Antibody recognition of a charged surface on a DUF2635 domain-containing protein

A surface rich in arginine poses a chemical problem: a binder that covers its charges must replace the water around them with suitable polar partners. The site studied here, on a DUF2635 domain-containing protein from Enterobacteriaceae, displayed arginines on both a short strand and a helix, interspersed with aromatic, small nonpolar and acidic residues. The binder was an antibody Fv with a heavy chain (HC) and a light chain (LC). All structures and binding effects described here were computed, not measured.

Target sequence: MIKHITPARPDLRVRKQNGDLLAAGGEPLQVNAWWYRREAQGDVIMTEVKKGTASTDSGTQKRTGGEK

Starting design: VH: EVQLVESGGGLVQPGGSLRLSCAASGFTFSKSIMNWVRQAPGKGLEWVGEILPKSSGGTTHYAESVKGRFTISRDDSKNSLYLQMNSLKTEDTAVYYCAREPAHVNRNASPGENEDPWGQGTTVTVSS VL: DIVMTQTPLSLSVTPGQPASISCKSSQSLLYVNDITGLNWVLQKPGQSPQRLIYEVSNRASGVPDRFSGSGSGTDFTLKISRVEAEDVGVYYCMQTADLPTFGQGTKLEIK

Co-folded model of the target and the binder:
């Protein structure tokens, strides 16, 4: 499951499990135990990743229709 | 004052079940990550599992040695943590402690934030 | 599943002398604003565990100032500046950056 994970406040420098800093504006990341703990402790906020494929009249519906 | 009191231990045969309880007081239980930790006779401390606050989805995680057999739950209205143990094995024989995950210290400390009491534990003996 | 490795596993100390216990983690325990999820726990003979140190270097309430913690990243140390008879027991490092795990323990004795 992918969520958009953002530091809860601008002054928080949150580490990913690999040691890299979480982007200040947040980024889409696979949710795991590390991120659940950061959220429970008030270090991050998790939100839904914006969907980029909501076109109803474009080629994305054609893929649903079985074209290639 | 932060307090944690475990209960529900006893003698049980292999394959049996037991339910442990932990009564909490002196802190905001509903906002805390809670853990079960055990110690087999003559052995070191072993983490058993955790449960997150309901505001974070109430997610549970378990040590591999107990996964699928143990279930952690919480009742925030009673400030209570539970451990349901099924399909018990002799290697589950231990003293079981509940423990609060320490509060995040990047802030002004509140009364009780520096306290980390462990209860007296409750003993589970799995024997024929 | 962060592995915590303690050295030594047993330590015998003359009263009044210093003691030092090392703890190494299999990955960094740093998670926010230089806060590192490394704790030290003491279990005295016949007693329940008690936390001595949280977040590397902070003493829990009631812990004497002869106990100090230090370290960063993956390498951590607990020091006792002057060992007293009441300090005997088993010392565990424990990480809470991810799913909690304990070191094997270090038994401290008076010789």

Numbering runs sequentially along each chain and follows no antibody scheme. Binder residues are marked HC or LC, and unmarked residues belong to the target. Each round began from the working design, the best obtained up to that point.

1. The first substitution was A to S at position 97 of the LC, where alanine rested against target W34 and made a backbone hydrogen bond to R38. Our model estimated that it boosted binding, and it entered the working design. Serine kept the hydrogen bond but lost the W34 contact in this structure, so the contacts did not explain the gain.

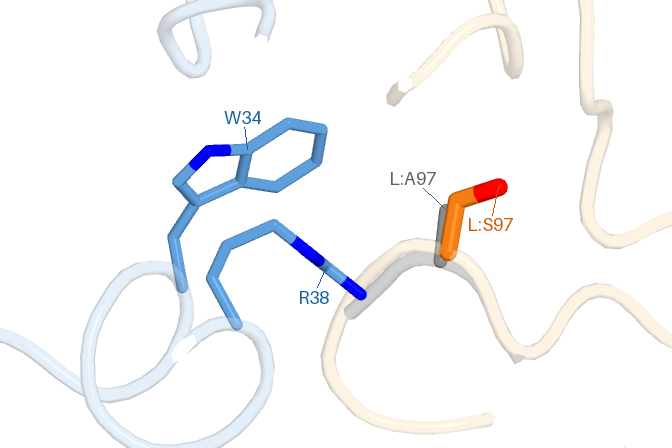
LC A to S at position 97 beside W34 and R38, with the old side chain gray, the new one orange and target residues blue, as in all close-ups. The close-ups each come from a single predicted structure, whose polar contacts are dashed; the text follows the consensus of the predictions, so the two can differ.

2. This round combined L to M at HC position 52, V to N at LC position 32 and P to R at LC position 100. The leucine had contacted target Y36 and A40, the valine had lain against L12, V14 and D43, and the proline had grazed R37. The variant was dropped, being predicted to bind far worse. No reliable pose emerged. A polar amide may have suited the valine's partly nonpolar surroundings poorly, but no substitution was tested alone.

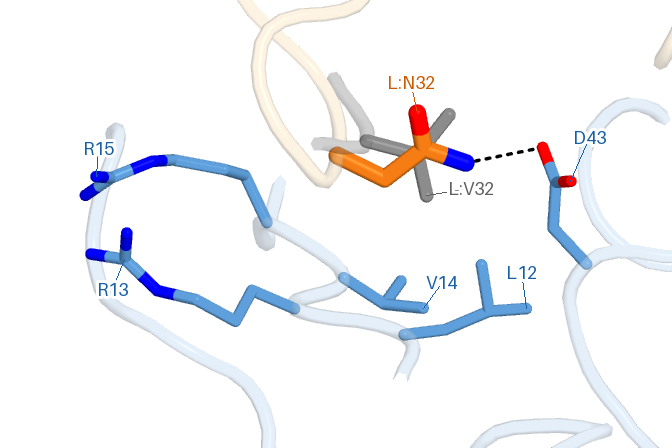
LC V to N at position 32, with target L12, V14 and D43.

3. The substitutions were R to L at HC position 107, Q to T at LC position 27 and D to W at LC position 98. The arginine had brushed target Q41 and the glutamine Q17, while the aspartate had hydrogen-bonded to Q17, contacted W34 and made a backbone hydrogen bond to R37. For this variant, the modelled interface bound worse, and it was set aside. Tryptophan lay against K16, Q17 and W34, leucine reached L12, and threonine had no lasting partner. The added packing apparently failed to repay the loss of the aspartate's hydrogen bonds, the LC T96 bond to R37 and the LC V32 contact with L12.

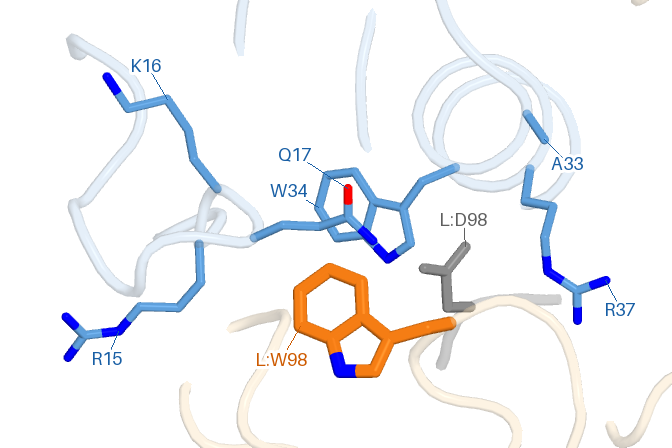
LC D to W at position 98, with target K16, Q17, W34 and R37.

4. Next came L to S at HC position 52, N to K at LC position 33 and D to T at LC position 98. The leucine had touched target Y36 and A40, the asparagine D11, L12 and R13, and the aspartate Q17, W34 and R37. Predicted binding deteriorated sharply against the working design, which was retained. The complex could not be modelled with confidence. Lost packing, lost hydrogen bonds or a lysine near R13 could each have contributed.

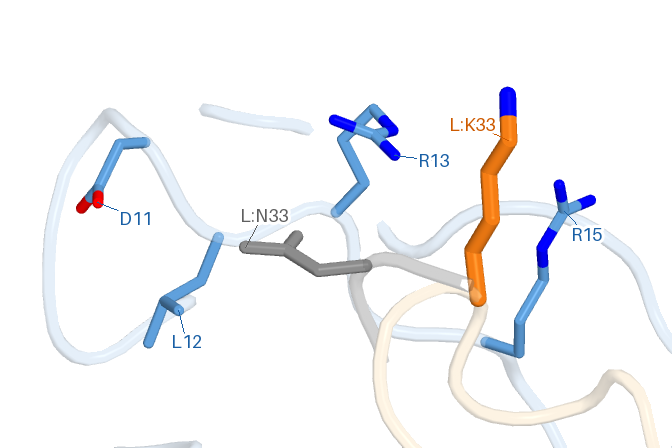
LC N to K at position 33, overlaid on the earlier design's pose, with target D11, L12, R13 and R15.

5. The substitution K to N at position 54 of the HC replaced a lysine with no persistent target contact. With it, the binder's computed hold tightened, and the asparagine was carried forward. It had no persistent contact either. Removing a positive charge may have eased the approach to a basic surface, although no direct interaction accounted for the result.

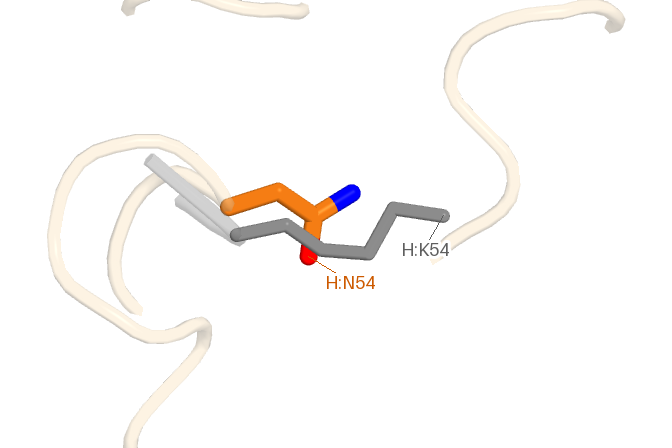
HC K to N at position 54, with no target residue near enough to be drawn.

6. At LC position 31, Y to E replaced a ring that lay against target W34 and R38, on a residue whose backbone paired with that of R15. Our model estimated essentially no change in binding, and tyrosine stayed. Glutamate preserved the pairing and formed a salt bridge with R38, but it lost W34 and sat near the like charge of D43, whose hydrogen bond with HC H104 disappeared. These effects plausibly cancelled.

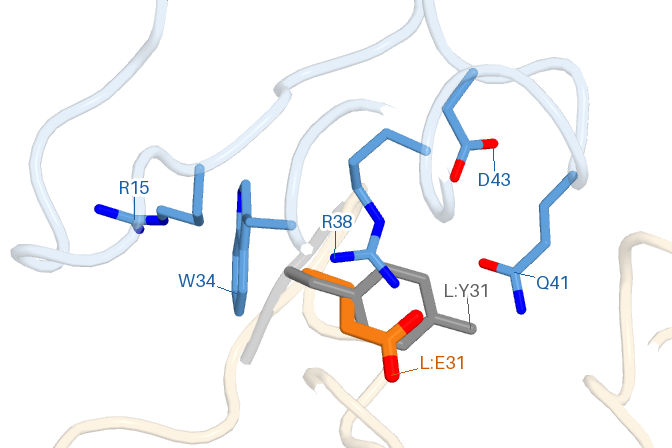
LC Y to E at position 31, with target R15, W34, R38 and D43.

7. This round joined E to S at HC position 101, R to L at HC position 107 and Y to R at LC position 31. The glutamate had formed a salt bridge with target R37, the arginine had by now hydrogen-bonded to the Q41 backbone, and the tyrosine had engaged R15, W34 and R38. The variant was discarded, with far worse predicted binding and no dependable pose. Removing an acid from beside R37 while adding a positive charge near R38 offered a plausible, unseparated explanation.

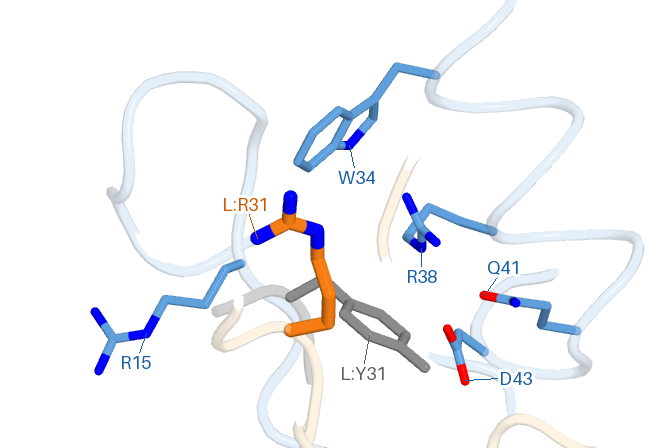
LC Y to R at position 31, with target R15, W34, R38 and D43.

8. The substitution N to D at position 33 of the LC altered a residue that hydrogen-bonded to the backbones of target D11 and R13 and lay against L12 and R13. For this variant, the interface was predicted to bind no differently, so asparagine remained. Aspartate kept the R13 backbone bonds and added a salt bridge to that arginine, perhaps offsetting the lost bond to D11.

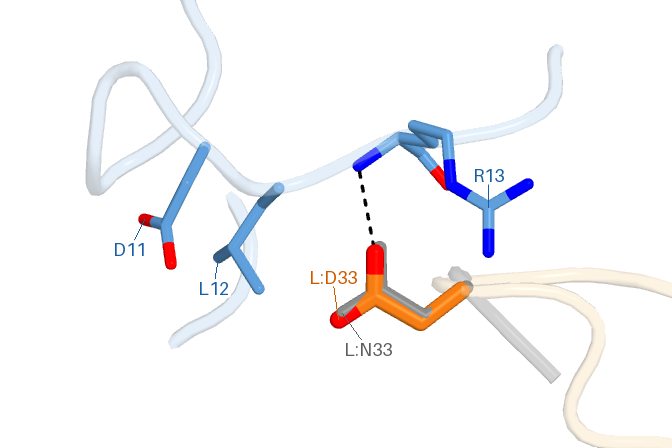
LC N to D at position 33, with target D11, L12 and R13.

9. At the same LC position, N to Q lengthened the amide side chain that bonded to the backbones of target D11 and R13. Computed binding deteriorated relative to the working design, and glutamine was not adopted. It retained those bonds and the L12 contact, so hydrogen bonding did not explain the decline. The extra methylene may have fitted less comfortably against the strand.

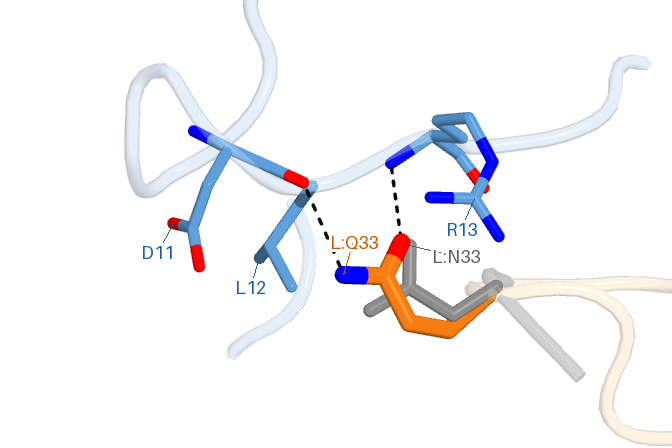
LC N to Q at position 33, with target D11, L12 and R13.

10. The substitution D to R at position 34 of the LC reversed the charge of a residue salt-bridged to target R13. With it, the predicted hold loosened greatly, and aspartate was kept. No trustworthy pose was obtained, but repulsion between the new arginine and R13 was the likely cause.

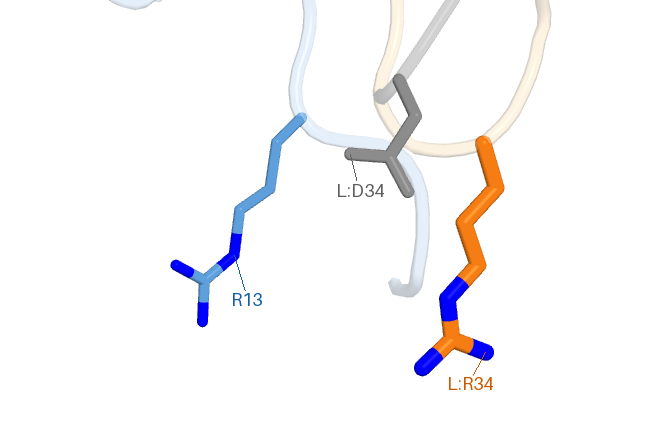
LC D to R at position 34, with target R13.

11. At LC position 33, N to G removed the side chain that met target D11, L12 and R13. Our model estimated that this greatly diminished binding, and the working design stood. The binder could not be placed reliably. Glycine probably both forfeited the side-chain hydrogen bonds and made the loop more flexible where it paired with the strand.

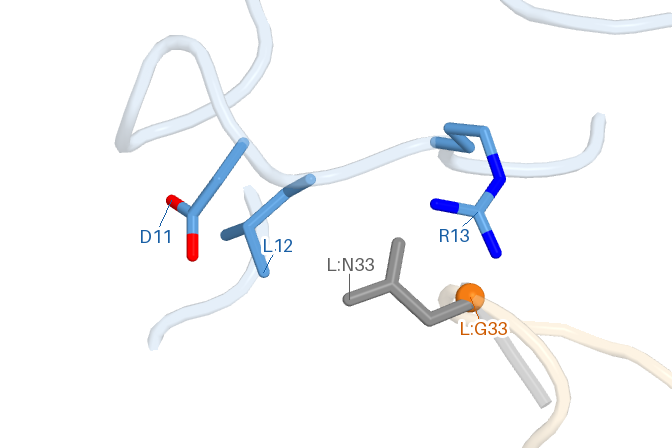
LC N to G at position 33, overlaid on the earlier design's pose, with target D11, L12 and R13.

12. This round combined H to R at HC position 104, N to D at LC position 33 and S to A at LC position 97. The histidine had touched target Q41 and hydrogen-bonded to D43, the asparagine had engaged D11 through R13, and the serine now contacted both W34 and R38. The variant was kept as the working design, being predicted to bind better. Arginine hydrogen-bonded to Q41 and formed a salt bridge with D43, aspartate held the R13 backbone, and alanine matched serine's contacts. The new salt bridge was a plausible contributor, since the aspartate alone had been neutral and the alanine reversed an earlier gain, but the arginine was not introduced separately.

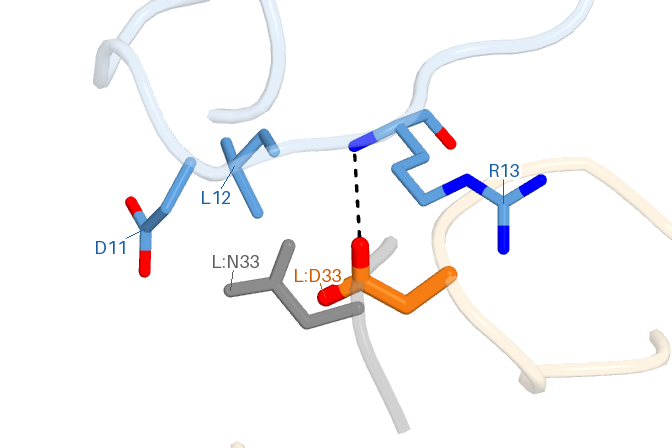
LC N to D at position 33, one of this round's substitutions, with target D11, L12 and R13.

13. The substitution S to K at position 56 of the HC enlarged a residue resting on target A40. For this variant, the modelled interface bound about as well, and serine stayed. Lysine made the same contact and no salt bridge with nearby E39, suggesting that its charge remained in solvent.

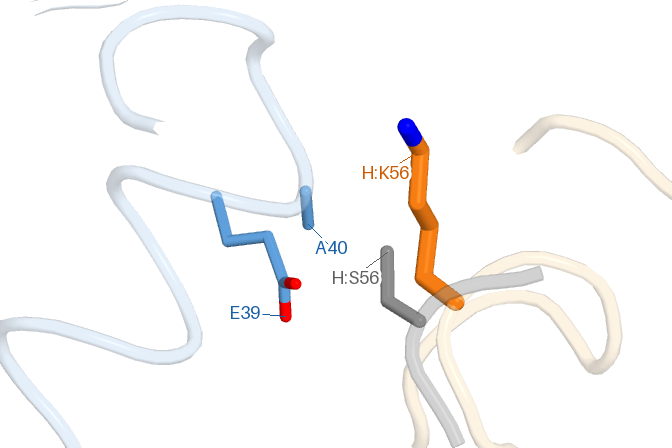
HC S to K at position 56, with target E39 and A40.

14. At HC position 104, R to K replaced the arginine that bonded to target Q41 and D43. Predicted binding held steady against the working design, which kept arginine. Lysine preserved the D43 salt bridge without the Q41 hydrogen bond, implying that the charge pair mattered more.

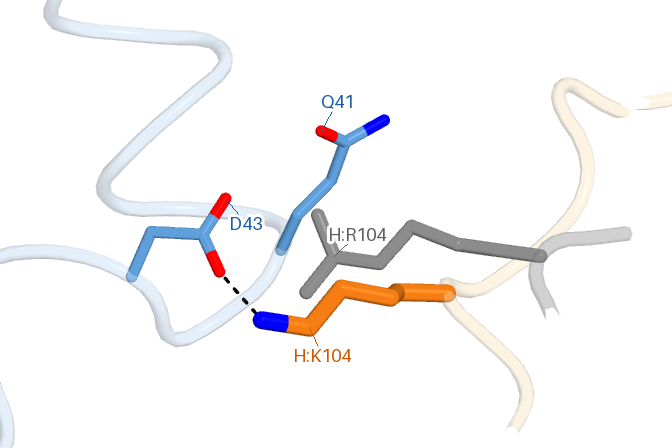
HC R to K at position 104, with target Q41 and D43.

15. The substitutions were E to R at HC position 50, S to H at LC position 28 and V to L at LC position 32. The glutamate had formed a salt bridge with target R37, the serine had no regular partner, and the valine had contacted L12, V14 and D43. With these changes, the computed hold loosened greatly, and none was retained. No credible pose emerged. Repulsion from R37 or crowding by leucine could have been responsible, and a histidine effect could not be excluded.

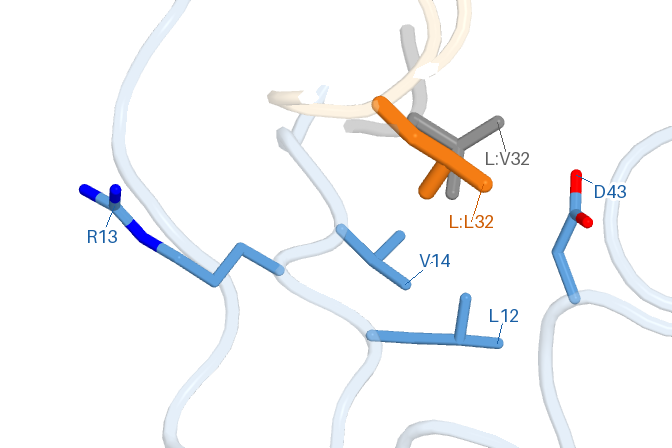
LC V to L at position 32, with target L12, V14 and D43.

16. At HC position 56, S to L placed a nonpolar side chain where serine touched target A40. Our model estimated that binding hardly changed, and serine again remained. Leucine contacted both E39 and A40, but this probably peripheral position seemed to gain little from extra packing.

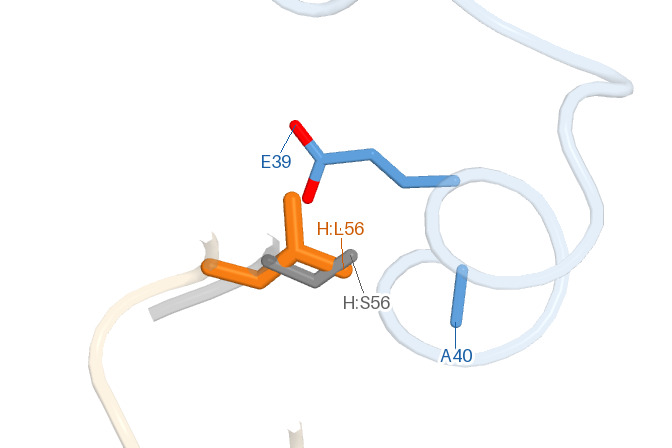
HC S to L at position 56, with target E39 and A40.

17. The substitution R to Y at position 104 of the HC put a neutral ring in place of the partner of target Q41 and D43. The variant was dropped, as it was expected to bind worse. Tyrosine only skimmed Q41 and no longer engaged D43, supporting the inference that positive charge was useful here.

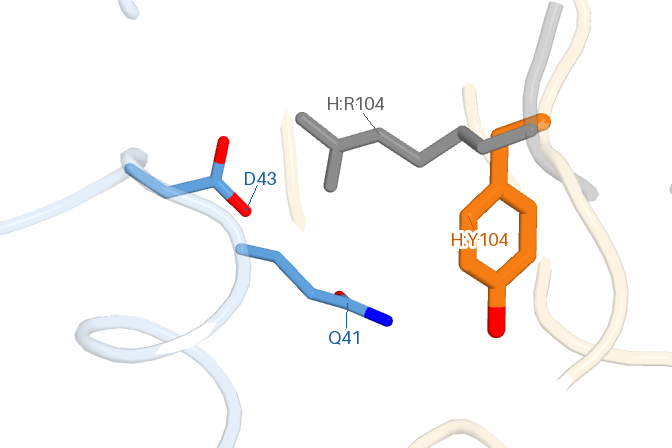
HC R to Y at position 104, with target Q41 and D43.

18. At LC position 28, S to Y enlarged a residue without sustained target contact. For this variant, the interface was predicted to bind worse, and serine was retained. Tyrosine also made no sustained contact, leaving the decline unexplained.

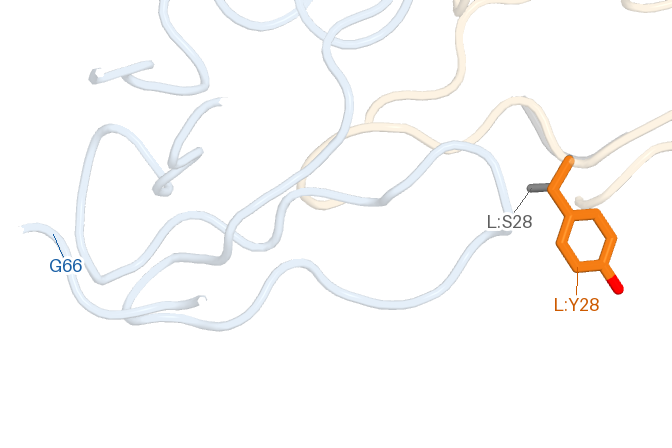
LC S to Y at position 28, with target G66.

The best design overall was the one from round 12: VH: EVQLVESGGGLVQPGGSLRLSCAASGFTFSKSIMNWVRQAPGKGLEWVGEILPNSSGGTTHYAESVKGRFTISRDDSKNSLYLQMNSLKTEDTAVYYCAREPARVNRNASPGENEDPWGQGTTVTVSS VL: DIVMTQTPLSLSVTPGQPASISCKSSQSLLYVDDITGLNWVLQKPGQSPQRLIYEVSNRASGVPDRFSGSGSGTDFTLKISRVEAEDVGVYYCMQTADLPTFGQGTKLEIK

It differed from the start by K to N at HC position 54, H to R at HC position 104 and N to D at LC position 33, with LC position 97 restored to alanine. Its predicted binding was far better than that of the starting design, although confidence in the modelled interface was only moderate.

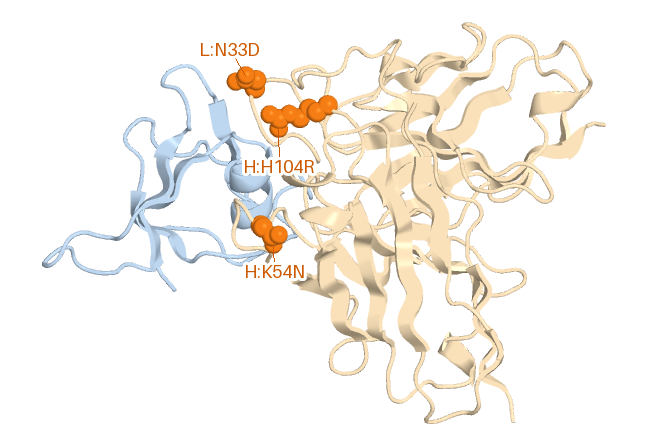
The final complex, with the target pale blue, the binder pale orange and side chains that differ from the start shown as orange spheres.

Along the target strand, the predictions favored an LC loop that paired its backbone with R13 and R15. LC position 33 suited a short polar residue, asparagine or aspartate, over glutamine and especially glycine. LC position 31 accepted tyrosine or glutamate beside R38, and LC V32 supplied compact packing against L12 and V14. Aspartate was strongly preferred to arginine at LC position 34, even though its salt bridge was absent from the final model.

On the helix, the favored design surrounded R37 with the acids HC E50 and HC E101 and with backbone hydrogen bonds involving LC T96 and LC D98, while HC L52 covered Y36 and A40. Where these residues and LC V32 were replaced, it was only in combinations, so their individual importance remained uncertain. Opposite D43, the predictions favored arginine or lysine at HC position 104 over tyrosine, whereas HC position 56 tolerated both replacements without benefit. Overall, they favored matching charges locally and preserving hydrogen bonds, while avoiding new positive charges beside the target's arginines and bulk gained at the expense of polar contacts.